The target is the pentacotripeptide-repeat region of a PRORP domain-containing protein from rosids. The site lies near the C-terminus of the sequence shown and comprises a helical surface, rich in acidic side chains with hydrophobic ones between them, together with a short turn and the loop that follows the helices.

Target sequence: MLLFSNPLSVLDDIYLINKHADVFTYTTLVDALGKKGRIEEATKLTNKMLHKGIDPTPVTYRTVIHRYCQMGKVDDLVLEKMLLRQKCRTVNQVIEKLCGLGKLEEADKILGKVLRTASTSDAKTCYVLMEGYLKKGVPLSAYKVACRTFNRDLIPDVKMCEKLSKRLVLEGKVEEADQLMLRLVERGRILPLPSKQSVVL

The binder is an antibody Fv, and the starting design is: VH: QVQLVQSGAEVKKPGSSVKVSCKTSGGTFVLNAVNWVRQAPGQGPEWMGRVFIFFDIRNYAQKFQGRITITADKSTSTAYMELSSLTSEDTAIYYCARKEYFSDGKAREYWGQGTLVTVSS VL: QSVLTQPPSASGTPGQRVTISCSGSSSNSGPENVNWYQHLPGTAPKLLMSSLGLPVSGVPARFSGSKSGTSASLAISGLRSEDEADYYCASWDSSPPEVVFGGGTKLTVL

Computed backbone of the complex, before any changes:
């Protein structure tokens, strides 16, 4: 079957012949469009599934997400539907994969949405993003990730926070470094003694 | 509360060195950044350098680069400032200072009592 | 190397508002990140304003800071006789990496 034509028209023809398209039909078309790099059309198809009340399978979501990661961005509507359906593990895997591809700004945007929707992100996704920003030489961006993490009652990795604090000091951002370390003291993760080394309590 | 206690006054000959200590106590602060500032008679304050005791990181003012050494002993929370090749222009009161941040978002800076160093023949 | 320039003197009468300026080069950390200090004879300098705008413990609310372009200002409202002191700005200079003090402003309360 050639999928260079309008796949929405193909769906309309199938609907006229057999009165509905099923999850398999949509998934096949989404994957074919994704393989051809036609991501906006694949997204429109996925959104059409949702509007018709056809619940995408994990295979459909994985197919779309895989193609979006290759392009370095994720559609906002698809992301919201994944969060509403409690697919948080899949969203965290997307964040980690985008970080591995060097797409830190897109990963950061997605993490922000996860944190704002009261969905729980694990400490690993925060760590990976902070590490990415430090390797890229933008410690202020890593600092903002840490602050958002603390605001959601999650505690970033203590050694990562020390590494970030040291980098902030070296770049003259002493007050930010102090605030970061103060939050760890307030959470009981390091001791406030003058000669103190980093200690996990 | 936070306290910074400095070593006593010293009289030095030109060409010699001086080492001033600053022992800190109290506070909730982790970085333990200690700044050194001097003030000569009739002059404004002059920043000399600092040490972050927790990280053992130092910054020196360019004017003093090559003759200042700032060190720290983590076990005693004591910072040291050593200034070599002294001249009469180095006669001043030497201060250590430390900024503390509180959980309510407020800041406060604590200063040692000062150490008078007099350089004369 | 940045230079922080302050007027050498300022004056006001009790109850008035006085401002003290601090200006520097636009190429460095400049006055936008300025600490303010009050210095009384025979005492160590006292921090009045933090460079990040954080409140300073023990400093009356009538002390306030502001910035505009390459200039920063310390404002003292409701001037009192005990405000007669020397006032210094200080800023981090990123090249070379060091703290720079201004020359100071002697405030006289008339």
């Amino acid at each position: 079957m050639l999928l260079f034509s309008n796949p929405l028209s193909v769906l309309d023809d199938i609907y006229l012949i057999n009165k509905h398209a099923d999850v398999f039909t949509y998934t096949t078309l989404v994957d074919a469009l994704g393989k051809k790099g036609r991501i906006e059309e694949a997204t429109k198809l996925t959104n059409k599934m949702l509007h018709k009340g056809i619940d995408p399978t994990p295979v459909t979501y994985r197919t779309v997400i895989h193609r979006y990661c290759q392009m370095g961005k994720v559609d906002d509507l698809v992301l919201e539907k994944m969060l509403l359906r409690q697919k948080c593990r899949t969203v965290n895997q997307v964040i980690e994969k985008l970080c591995g591809l060097g797409k830190l700004e897109e990963a950061d945007k997605i993490l922000g949405k996860v944190l704002r929707t009261a969905s729980t992100s694990d400490a690993k996704t925060c760590y990976v993003l902070m590490e990415g920003y430090l390797k890229k030489g933008v410690p202020l961006s890593a600092y903002k990730v840490a602050c958002r993490t603390f605001n959601r009652d999650l505690i970033p990795d203590v050694k990562m926070c020390e590494k970030l604090s040291k980098r902030l000091v070296l770049e003259g951002k002493v007050e930010e470094a102090d605030q970061l370390m103060l939050r760890l003291v307030e959470r009981g993760r390091i001791l406030p003694l003058p000669s103190k080394q980093s200690v996990v309590l | 509360q936070v306290q910074l206690v400095q070593s006593g006054a010293e009289v030095k000959k030109p060409g010699s060195s001086v080492k001033v200590s600053c022992k800190t106590s109290g506070g909730t602060f982790v970085l333990n950044a200690v700044n050194w500032v001097r003030q000569a008679p009739g002059q404004g304050p002059e920043w000399m350098g600092r040490v972050f005791i927790f990280f053992d990181i130092r910054n020196y003012a360019q004017k003093f680069q090559g003759r200042i050494t700032i060190t720290a002993d983590k076990s005693t929370s004591t910072a040291y400032m050593e200034l070599s090749s002294l001249t009469s222009e180095d006669t001043a009161i030497y201060y250590c200072a430390r900024k503390e941040y509180f959980s309510d978002g407020k800041a406060r800076e604590y200063w040692g009592q000062g150490t008078l160093v007099t350089v004369s023949s | 190397q940045s230079v922080l320039t302050q007027p050498p003197s300022a004056s006001g009468t009790p109850g008035q508002r006085v401002t003290i300026s601090c200006s520097g080069s636009s190429s460095n950390s400049g006055p936008e990140n300025v600490n303010w200090y009050q210095h009384l004879p025979g005492t160590a300098p006292k921090l009045l304003m933090s460079s990040l705008g954080l409140p300073v413990s023990g400093v009356p609310a009538r002390f306030s800071g502001s910035k505009s372009g390459t200039s920063a200002s310390l404002a003292i409202s409701g001037l009192r006789s005990e405000d007669e002191a020397d006032y210094y700005c200080a800023s981090w200079d990123s090249s070379p990496p060091e703290v720079v003090f201004g020359g100071g402003t002697k405030l006289t309360v008339l």

Numbering runs sequentially along each chain and follows no antibody scheme. Binder residues are labelled heavy or light, and all other residues belong to the target. Every structure and every effect on binding is a computational prediction, not a measurement. Each mutant is built on and compared with the best design so far, called the reference.

The first mutant combines heavy phenylalanine 55 to aspartate, heavy isoleucine 57 to phenylalanine and heavy serine 103 to leucine. In the starting design, heavy Phe55 and Ile57 of CDR-H2 together cover Ser165, Lys166, Val169 and Leu170, while heavy Ser103 of CDR-H3 rests against Glu186. Predicted binding suffers severely, and the mutations are dropped. The model cannot place this mutant reliably, so no new contacts can be described. Putting a carboxylate on a largely nonpolar patch is a plausible cause, although the three changes cannot be separated.

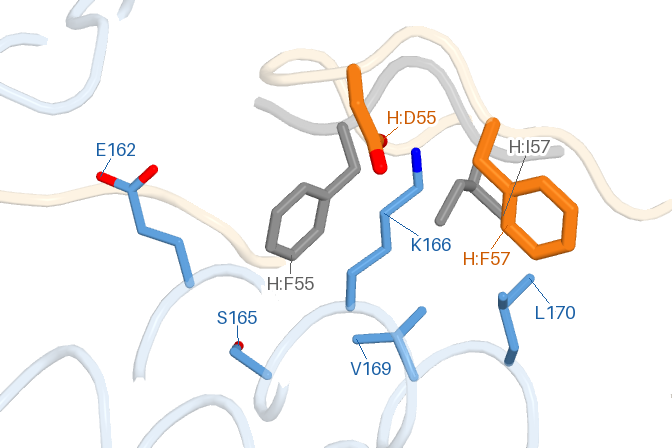
Heavy Phe55 to aspartate and Ile57 to phenylalanine, laid onto the earlier pose near target Ser165, Lys166, Val169 and Leu170, with old side chains gray, new ones orange and target residues blue. Throughout, dashed lines are the polar contacts of just the one model drawn; only those that persist from model to model count as bonds in the text.

Heavy phenylalanine 29 to glycine removes a CDR-H1 ring that lies against Asp178. Relative to the reference, the mutant is predicted to be an equivalent binder, and it is not kept. The glycine only grazes Leu193. An aromatic ring is an indifferent partner for a carboxylate, which may be why it can be spared.

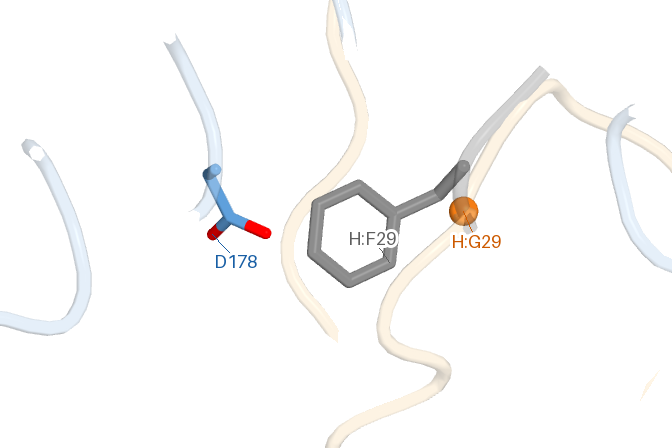
Heavy Phe29 to glycine, shown with target Asp178.

Heavy phenylalanine 54 to tyrosine adds a hydroxyl to a CDR-H2 ring that contacts Glu162, Met181 and Lys196. Per the model, the mutation probably enhances recognition of the target, and this mutant becomes the reference. The tyrosine no longer contacts Lys196, but it stays against Glu162 and Met181 and forms a hydrogen bond to Glu162. It seems suited to a boundary between nonpolar and acidic surface, offering a ring to the methionine and a donor to the glutamate.

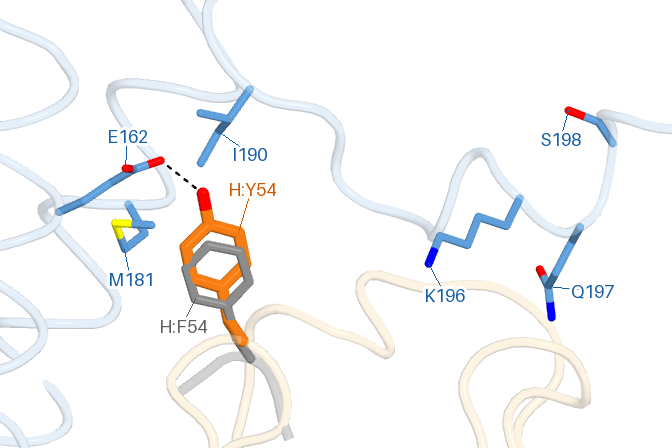
Heavy Phe54 to tyrosine, shown with target Glu162, Met181 and Lys196.

Another mutant carries heavy threonine 28 to tyrosine, heavy valine 30 to tyrosine and heavy lysine 99 to methionine. In the reference, heavy Thr28 touches Pro192, heavy Val30 skims Leu191 to Leu193, and heavy Lys99 of CDR-H3 forms a salt bridge with Glu175. With these mutations, predicted binding gets worse, and the reference stands. Heavy Tyr28 lies along Pro192 and Pro194, and heavy Tyr30 reaches Met181 and Val185, but the methionine finds no lasting partner. Heavy Tyr101 also loses its hydrogen bond to Asp178 and its contact with Leu182. The missing salt bridge and the bulk at heavy position 30 are both possible causes.

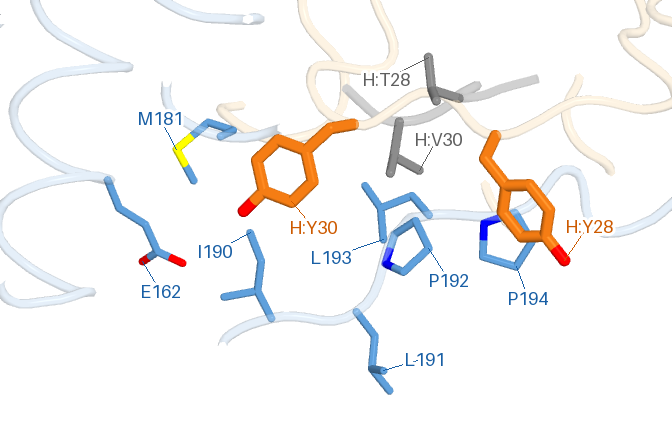
Heavy Val30 and Thr28 to tyrosine, with the old binder laid onto the new pose, near target Met181, Pro192 and Pro194.

Heavy leucine 31 to phenylalanine enlarges a CDR-H1 side chain that sits against Met181. The mutant's affinity is estimated to be lower than that of the reference, so the leucine stays. The ring contacts Met181, Val185, Ile190 and Pro192, yet the binder moves on the target and heavy Tyr101 loses its hydrogen bond to Asp178. The ring may fit only by displacing the rest of the interface, so broader hydrophobic contact need not be an advantage.

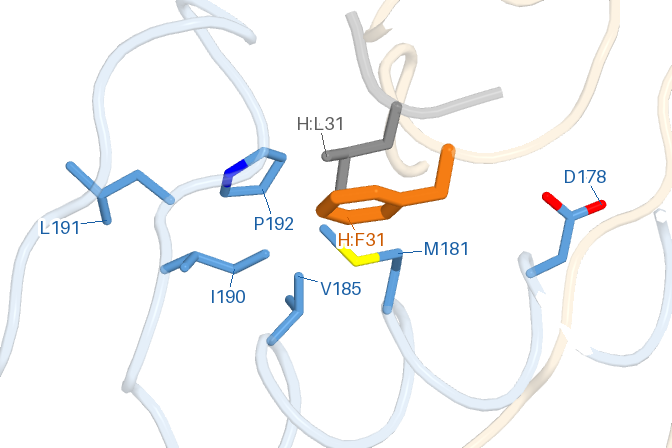
Heavy Leu31 to phenylalanine, shown with target Met181, Val185, Ile190 and Pro192.

Three adjacent CDR-H1 mutations come together in heavy valine 30 to asparagine, heavy leucine 31 to isoleucine and heavy asparagine 32 to glutamine. The original residues respectively brush Leu191 to Leu193, contact Met181 and have no consistent partner. Where these mutations are made, computed affinity is preserved, and the reference is unchanged. Heavy Asn30 hydrogen-bonds to the Leu193 backbone, heavy Ile31 meets Val185 and Pro192, and heavy Gln32 meets Asp178. The binder settles differently, with the backbone of heavy residues 26 to 28 bonding to Ser195, while the bond from heavy Tyr101 to Asp178 is lost. Gains and losses appear to cancel.

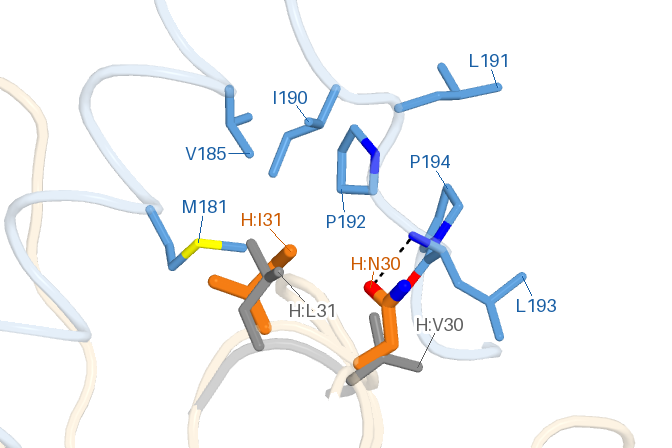
Heavy Leu31 to isoleucine and Val30 to asparagine, shown with target Met181, Val185, Pro192 and Leu193.

Heavy glycine 27 to leucine is paired with heavy tyrosine 54 to valine. The glycine makes no persistent contact, whereas the tyrosine bonds to Glu162 and lies against Met181. Binding is predicted to suffer, and the pair is discarded. The binder adopts another orientation, in which heavy Val54 lies by Val185 and Pro192 and pairs its backbone with that of Leu193, while heavy Leu27 remains unengaged. Loss of the tyrosine's ring and hydroxyl is the likelier cause, though the leucine could also alter the shape of CDR-H1.

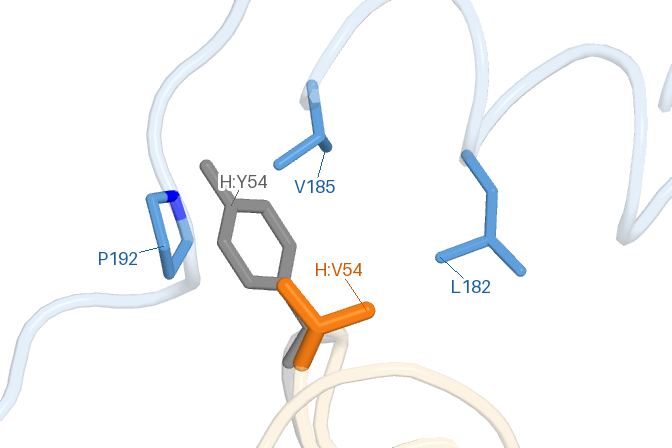
Heavy Tyr54 to valine, with the old binder laid onto the new pose, near target Leu182, Val185 and Pro192.

Heavy lysine 99 to asparagine and light serine 51 to histidine both change partners of Glu175, which takes a salt bridge from the lysine and a hydrogen bond from the CDR-L2 serine. Relative to the reference, the mutant is predicted to be a poorer binder and is set aside. Both new residues are near Glu175, the asparagine only marginally, but neither bonds to it. The binder shifts, the light Leu52 backbone loses its own bond to Glu175, and heavy Tyr101 lets go of Asp178 and Leu182. This suggests that the carboxylate needs a countercharge or well-placed donors, and that proximity is not enough.

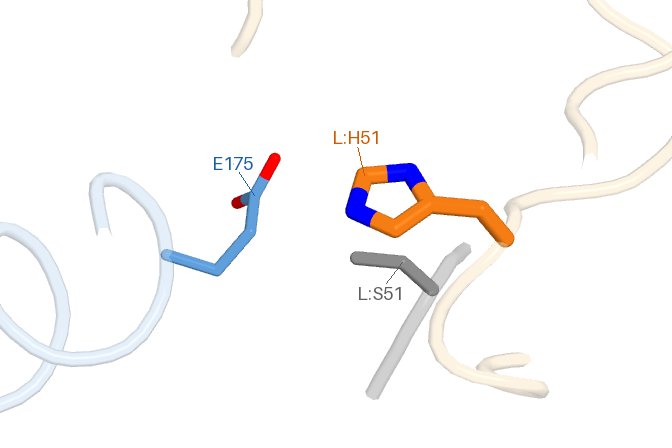
Light Ser51 to histidine, shown with target Glu175.

Heavy valine 30 to tyrosine is now tested alone, replacing a side chain in slight contact with Leu191 to Leu193. Per the model, it probably impairs recognition of the target, and it is not retained. The tyrosine reaches Met181, Val185 and Ile190, and heavy Tyr101 again loses its bond to Asp178. As at heavy position 31, a large ring may crowd this hydrophobic patch. The earlier triple mutant containing this tyrosine therefore cannot be blamed simply on the loss of heavy Lys99.

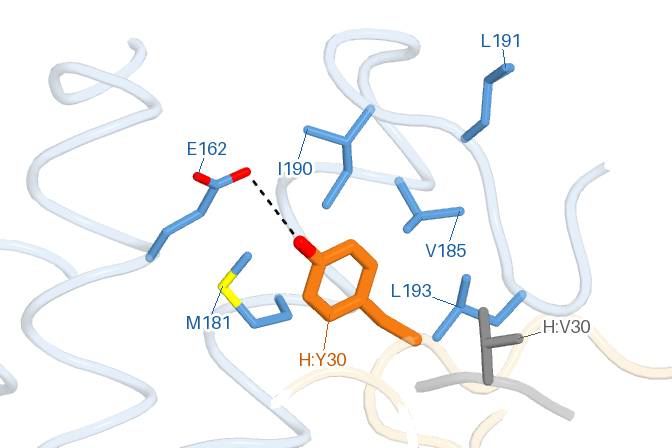
Heavy Val30 to tyrosine, with the old binder laid onto the new pose, near target Met181, Val185 and Ile190.

A further mutant joins heavy tyrosine 54 to aspartate, heavy lysine 99 to leucine and heavy tyrosine 101 to arginine. The original residues bond to Glu162, Glu175 and Asp178 respectively, and the tyrosines also cover Met181 and Leu182. Here, predicted binding gets much worse, and the reference stands. No dependable placement of the binder emerges. An aspartate would likely repel Glu162 and a leucine cannot compensate the charge of Glu175, but the share of each mutation is unknown.

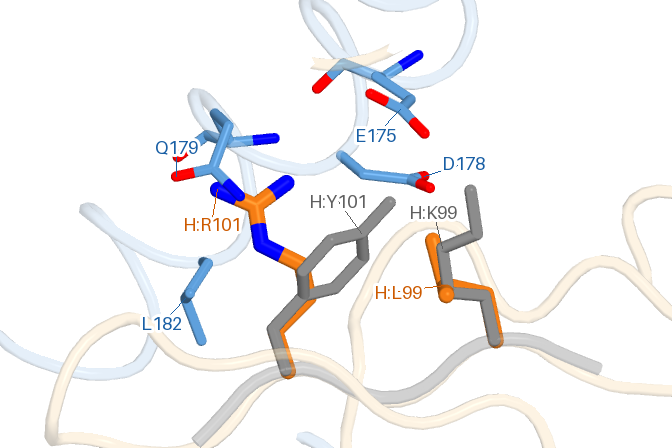
Heavy Tyr101 to arginine and Lys99 to leucine, laid onto the earlier pose near target Glu175, Asp178, Gln179 and Leu182.

Heavy phenylalanine 52 to histidine is combined with light leucine 52 to histidine. The CDR-H2 phenylalanine rests on Val169 and Val174, and the CDR-L2 leucine lies against Glu175 and Glu176, with its backbone bonded to Glu175. The mutant's affinity is estimated to be higher than that of the reference, which it replaces. Heavy His52 keeps the Val169 contact and hydrogen-bonds to Asp178, while light His52 bonds to Glu176. The binder shifts, bringing heavy Arg50 onto Val174 and heavy Phe55 onto Glu162. Heavy Tyr101 loses its bond to Asp178, so that particular bond is evidently dispensable. Polar rings probably suit these acidic surroundings better than hydrocarbon side chains, although neither histidine can be credited alone.

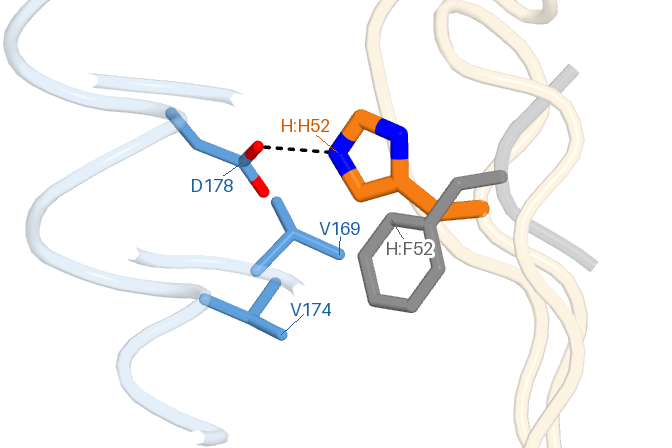
Heavy Phe52 to histidine, shown with target Val169, Val174 and Asp178.

Heavy threonine 28 to tyrosine and heavy valine 30 to asparagine are introduced with light glutamate 32 to asparagine. In the current reference, the threonine touches Pro192, the valine touches Pro194, and the CDR-L1 glutamate has no stable partner. Where these mutations are made, predicted affinity climbs, and all three are carried forward. Heavy Tyr28 stretches along Pro192 to Pro194, heavy Asn30 bonds to the Leu193 backbone, and the backbone of heavy Gly26 and Gly27 bonds to Ser195. Light Asn32 bonds to Lys173, while light His52 loses its bond to Glu176. Closer pairing with the target's terminal loop and removal of a negative charge near an acidic surface may both contribute. Each heavy mutation appeared earlier in a mutant that brought no gain, so context seems to matter.

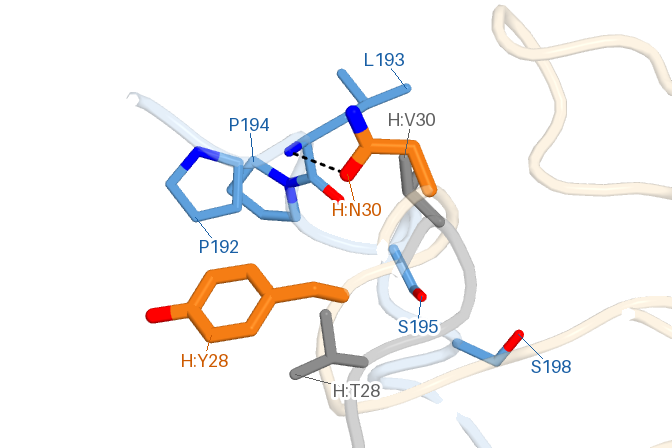
Heavy Val30 to asparagine and Thr28 to tyrosine, shown with target Pro192, Leu193, Pro194 and Ser195.

Heavy arginine 50 to glycine removes a CDR-H2 side chain that leans on Val174. Predicted binding is essentially unaffected, and the arginine is retained. The glycine makes no sustained contact, but heavy Asn32 gains a hydrogen bond to Asp178. Either the arginine contributes little or the new bond makes up for it.

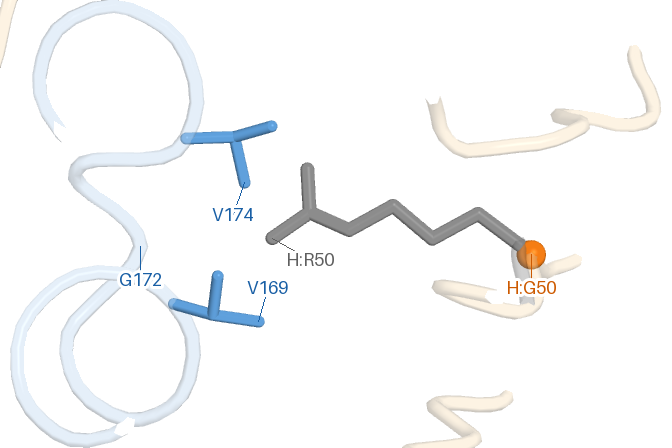
Heavy Arg50 to glycine, shown with target Val169, Gly172 and Val174.

Heavy tyrosine 101 to tryptophan accompanies light serine 50 to phenylalanine. The tyrosine now lies across Glu175, Asp178 and Gln179, and the framework serine hydrogen-bonds to Glu175. Relative to the reference, the mutant is predicted to be an equivalent binder, and it is not adopted. The tryptophan covers the same residues as the tyrosine, and the phenylalanine sits against Glu175. Light positions 50 and 33 lose their bonds to Glu175, while light His52 regains its bond to Glu176. With heavy Lys99 still present, Glu175 seems able to spare some neutral donors.

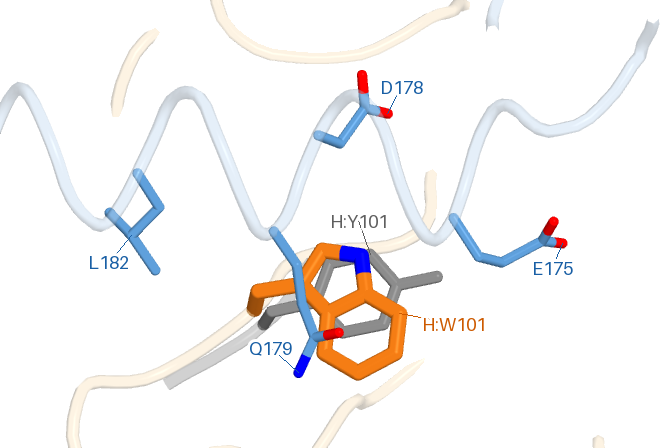
Heavy Tyr101 to tryptophan, shown with target Glu175, Asp178, Gln179 and Leu182.

Light proline 31 to serine alters a CDR-L1 residue that only just reaches Lys173. Per the model, recognition of the target is probably left intact, and the proline stays. The serine is equally remote from Lys173, as fits a peripheral position. Heavy Phe29 loses contact with Ser195, with no evident cost.

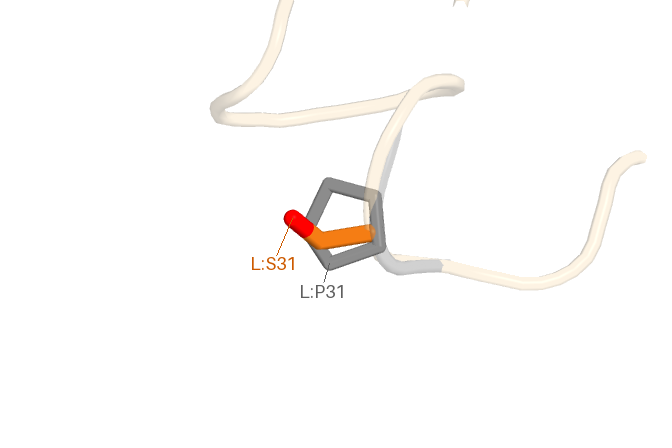
Light Pro31 to serine, with no target residue close enough to be drawn.

Heavy serine 103 to glutamate is made together with light serine 50 to proline. The heavy serine is at the edge of contact with Glu186, and the light serine bonds to Glu175. With this pair, predicted binding stays where it was, and the reference is kept. Heavy Glu103 forms a salt bridge with Arg183 but also approaches the like charge of Glu186, so attraction and repulsion may offset each other. The proline hardly reaches Glu175, again suggesting that this serine's bond is optional.

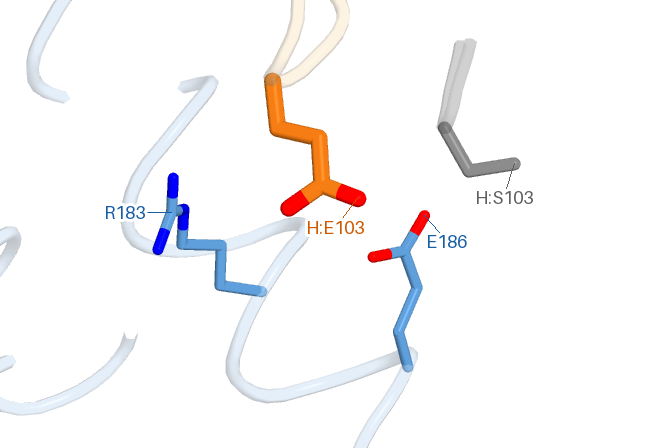
Heavy Ser103 to glutamate, with the old binder laid onto the new pose, near target Arg183 and Glu186.

The best design overall carries heavy Tyr28, Asn30, His52 and Tyr54 with light Asn32 and His52. It is predicted to bind far better than the starting design, and its interface is modelled with confidence.

Its sequence is: VH: QVQLVQSGAEVKKPGSSVKVSCKTSGGYFNLNAVNWVRQAPGQGPEWMGRVHIYFDIRNYAQKFQGRITITADKSTSTAYMELSSLTSEDTAIYYCARKEYFSDGKAREYWGQGTLVTVSS VL: QSVLTQPPSASGTPGQRVTISCSGSSSNSGPNNVNWYQHLPGTAPKLLMSSHGLPVSGVPARFSGSKSGTSASLAISGLRSEDEADYYCASWDSSPPEVVFGGGTKLTVL

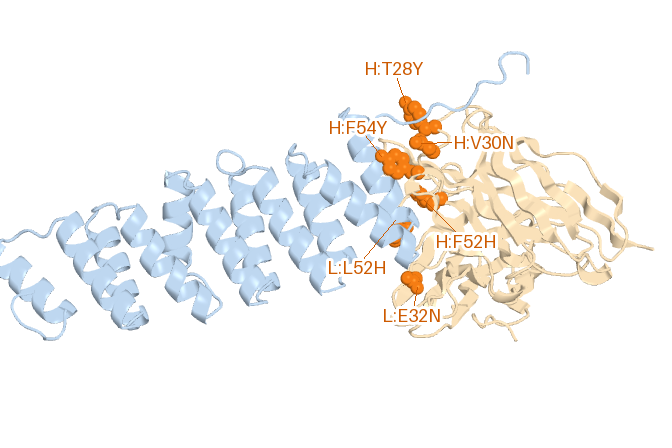
The whole final complex, with the target pale blue, the binder pale orange and the side chains that differ from the start as orange spheres.

The predictions favor a binder that covers the target's hydrophobic residues while giving the neighbouring carboxylates polar partners. In CDR-H2, this means tyrosine at heavy 54 for Glu162 and Met181, histidine at heavy 52 for Val169 and Asp178, and hydrophobic residues at heavy 55 and 57 over the stretch from Ser165 to Leu170. Glu175 appears best served by lysine at heavy 99, since every mutant lacking it scores worse, although none changes it alone. Tyrosine or tryptophan at heavy 101 covers the adjacent surface, and neutral polar residues at light 32, 33 and 52 suit the region from Lys173 to Glu176. Along Pro192 to Ser195, the favored CDR-H1 offers backbone hydrogen bonds, tyrosine at heavy 28, asparagine at heavy 30 and an aliphatic residue at heavy 31.

The side chains at heavy 29, 50 and 103 and light 31 and 50 appear more tolerant of change. The predictions argue against large aromatic residues at heavy 30 or 31 and, less directly, against aspartate at heavy 54 or 55 and against stripping Glu175 of its charged partner.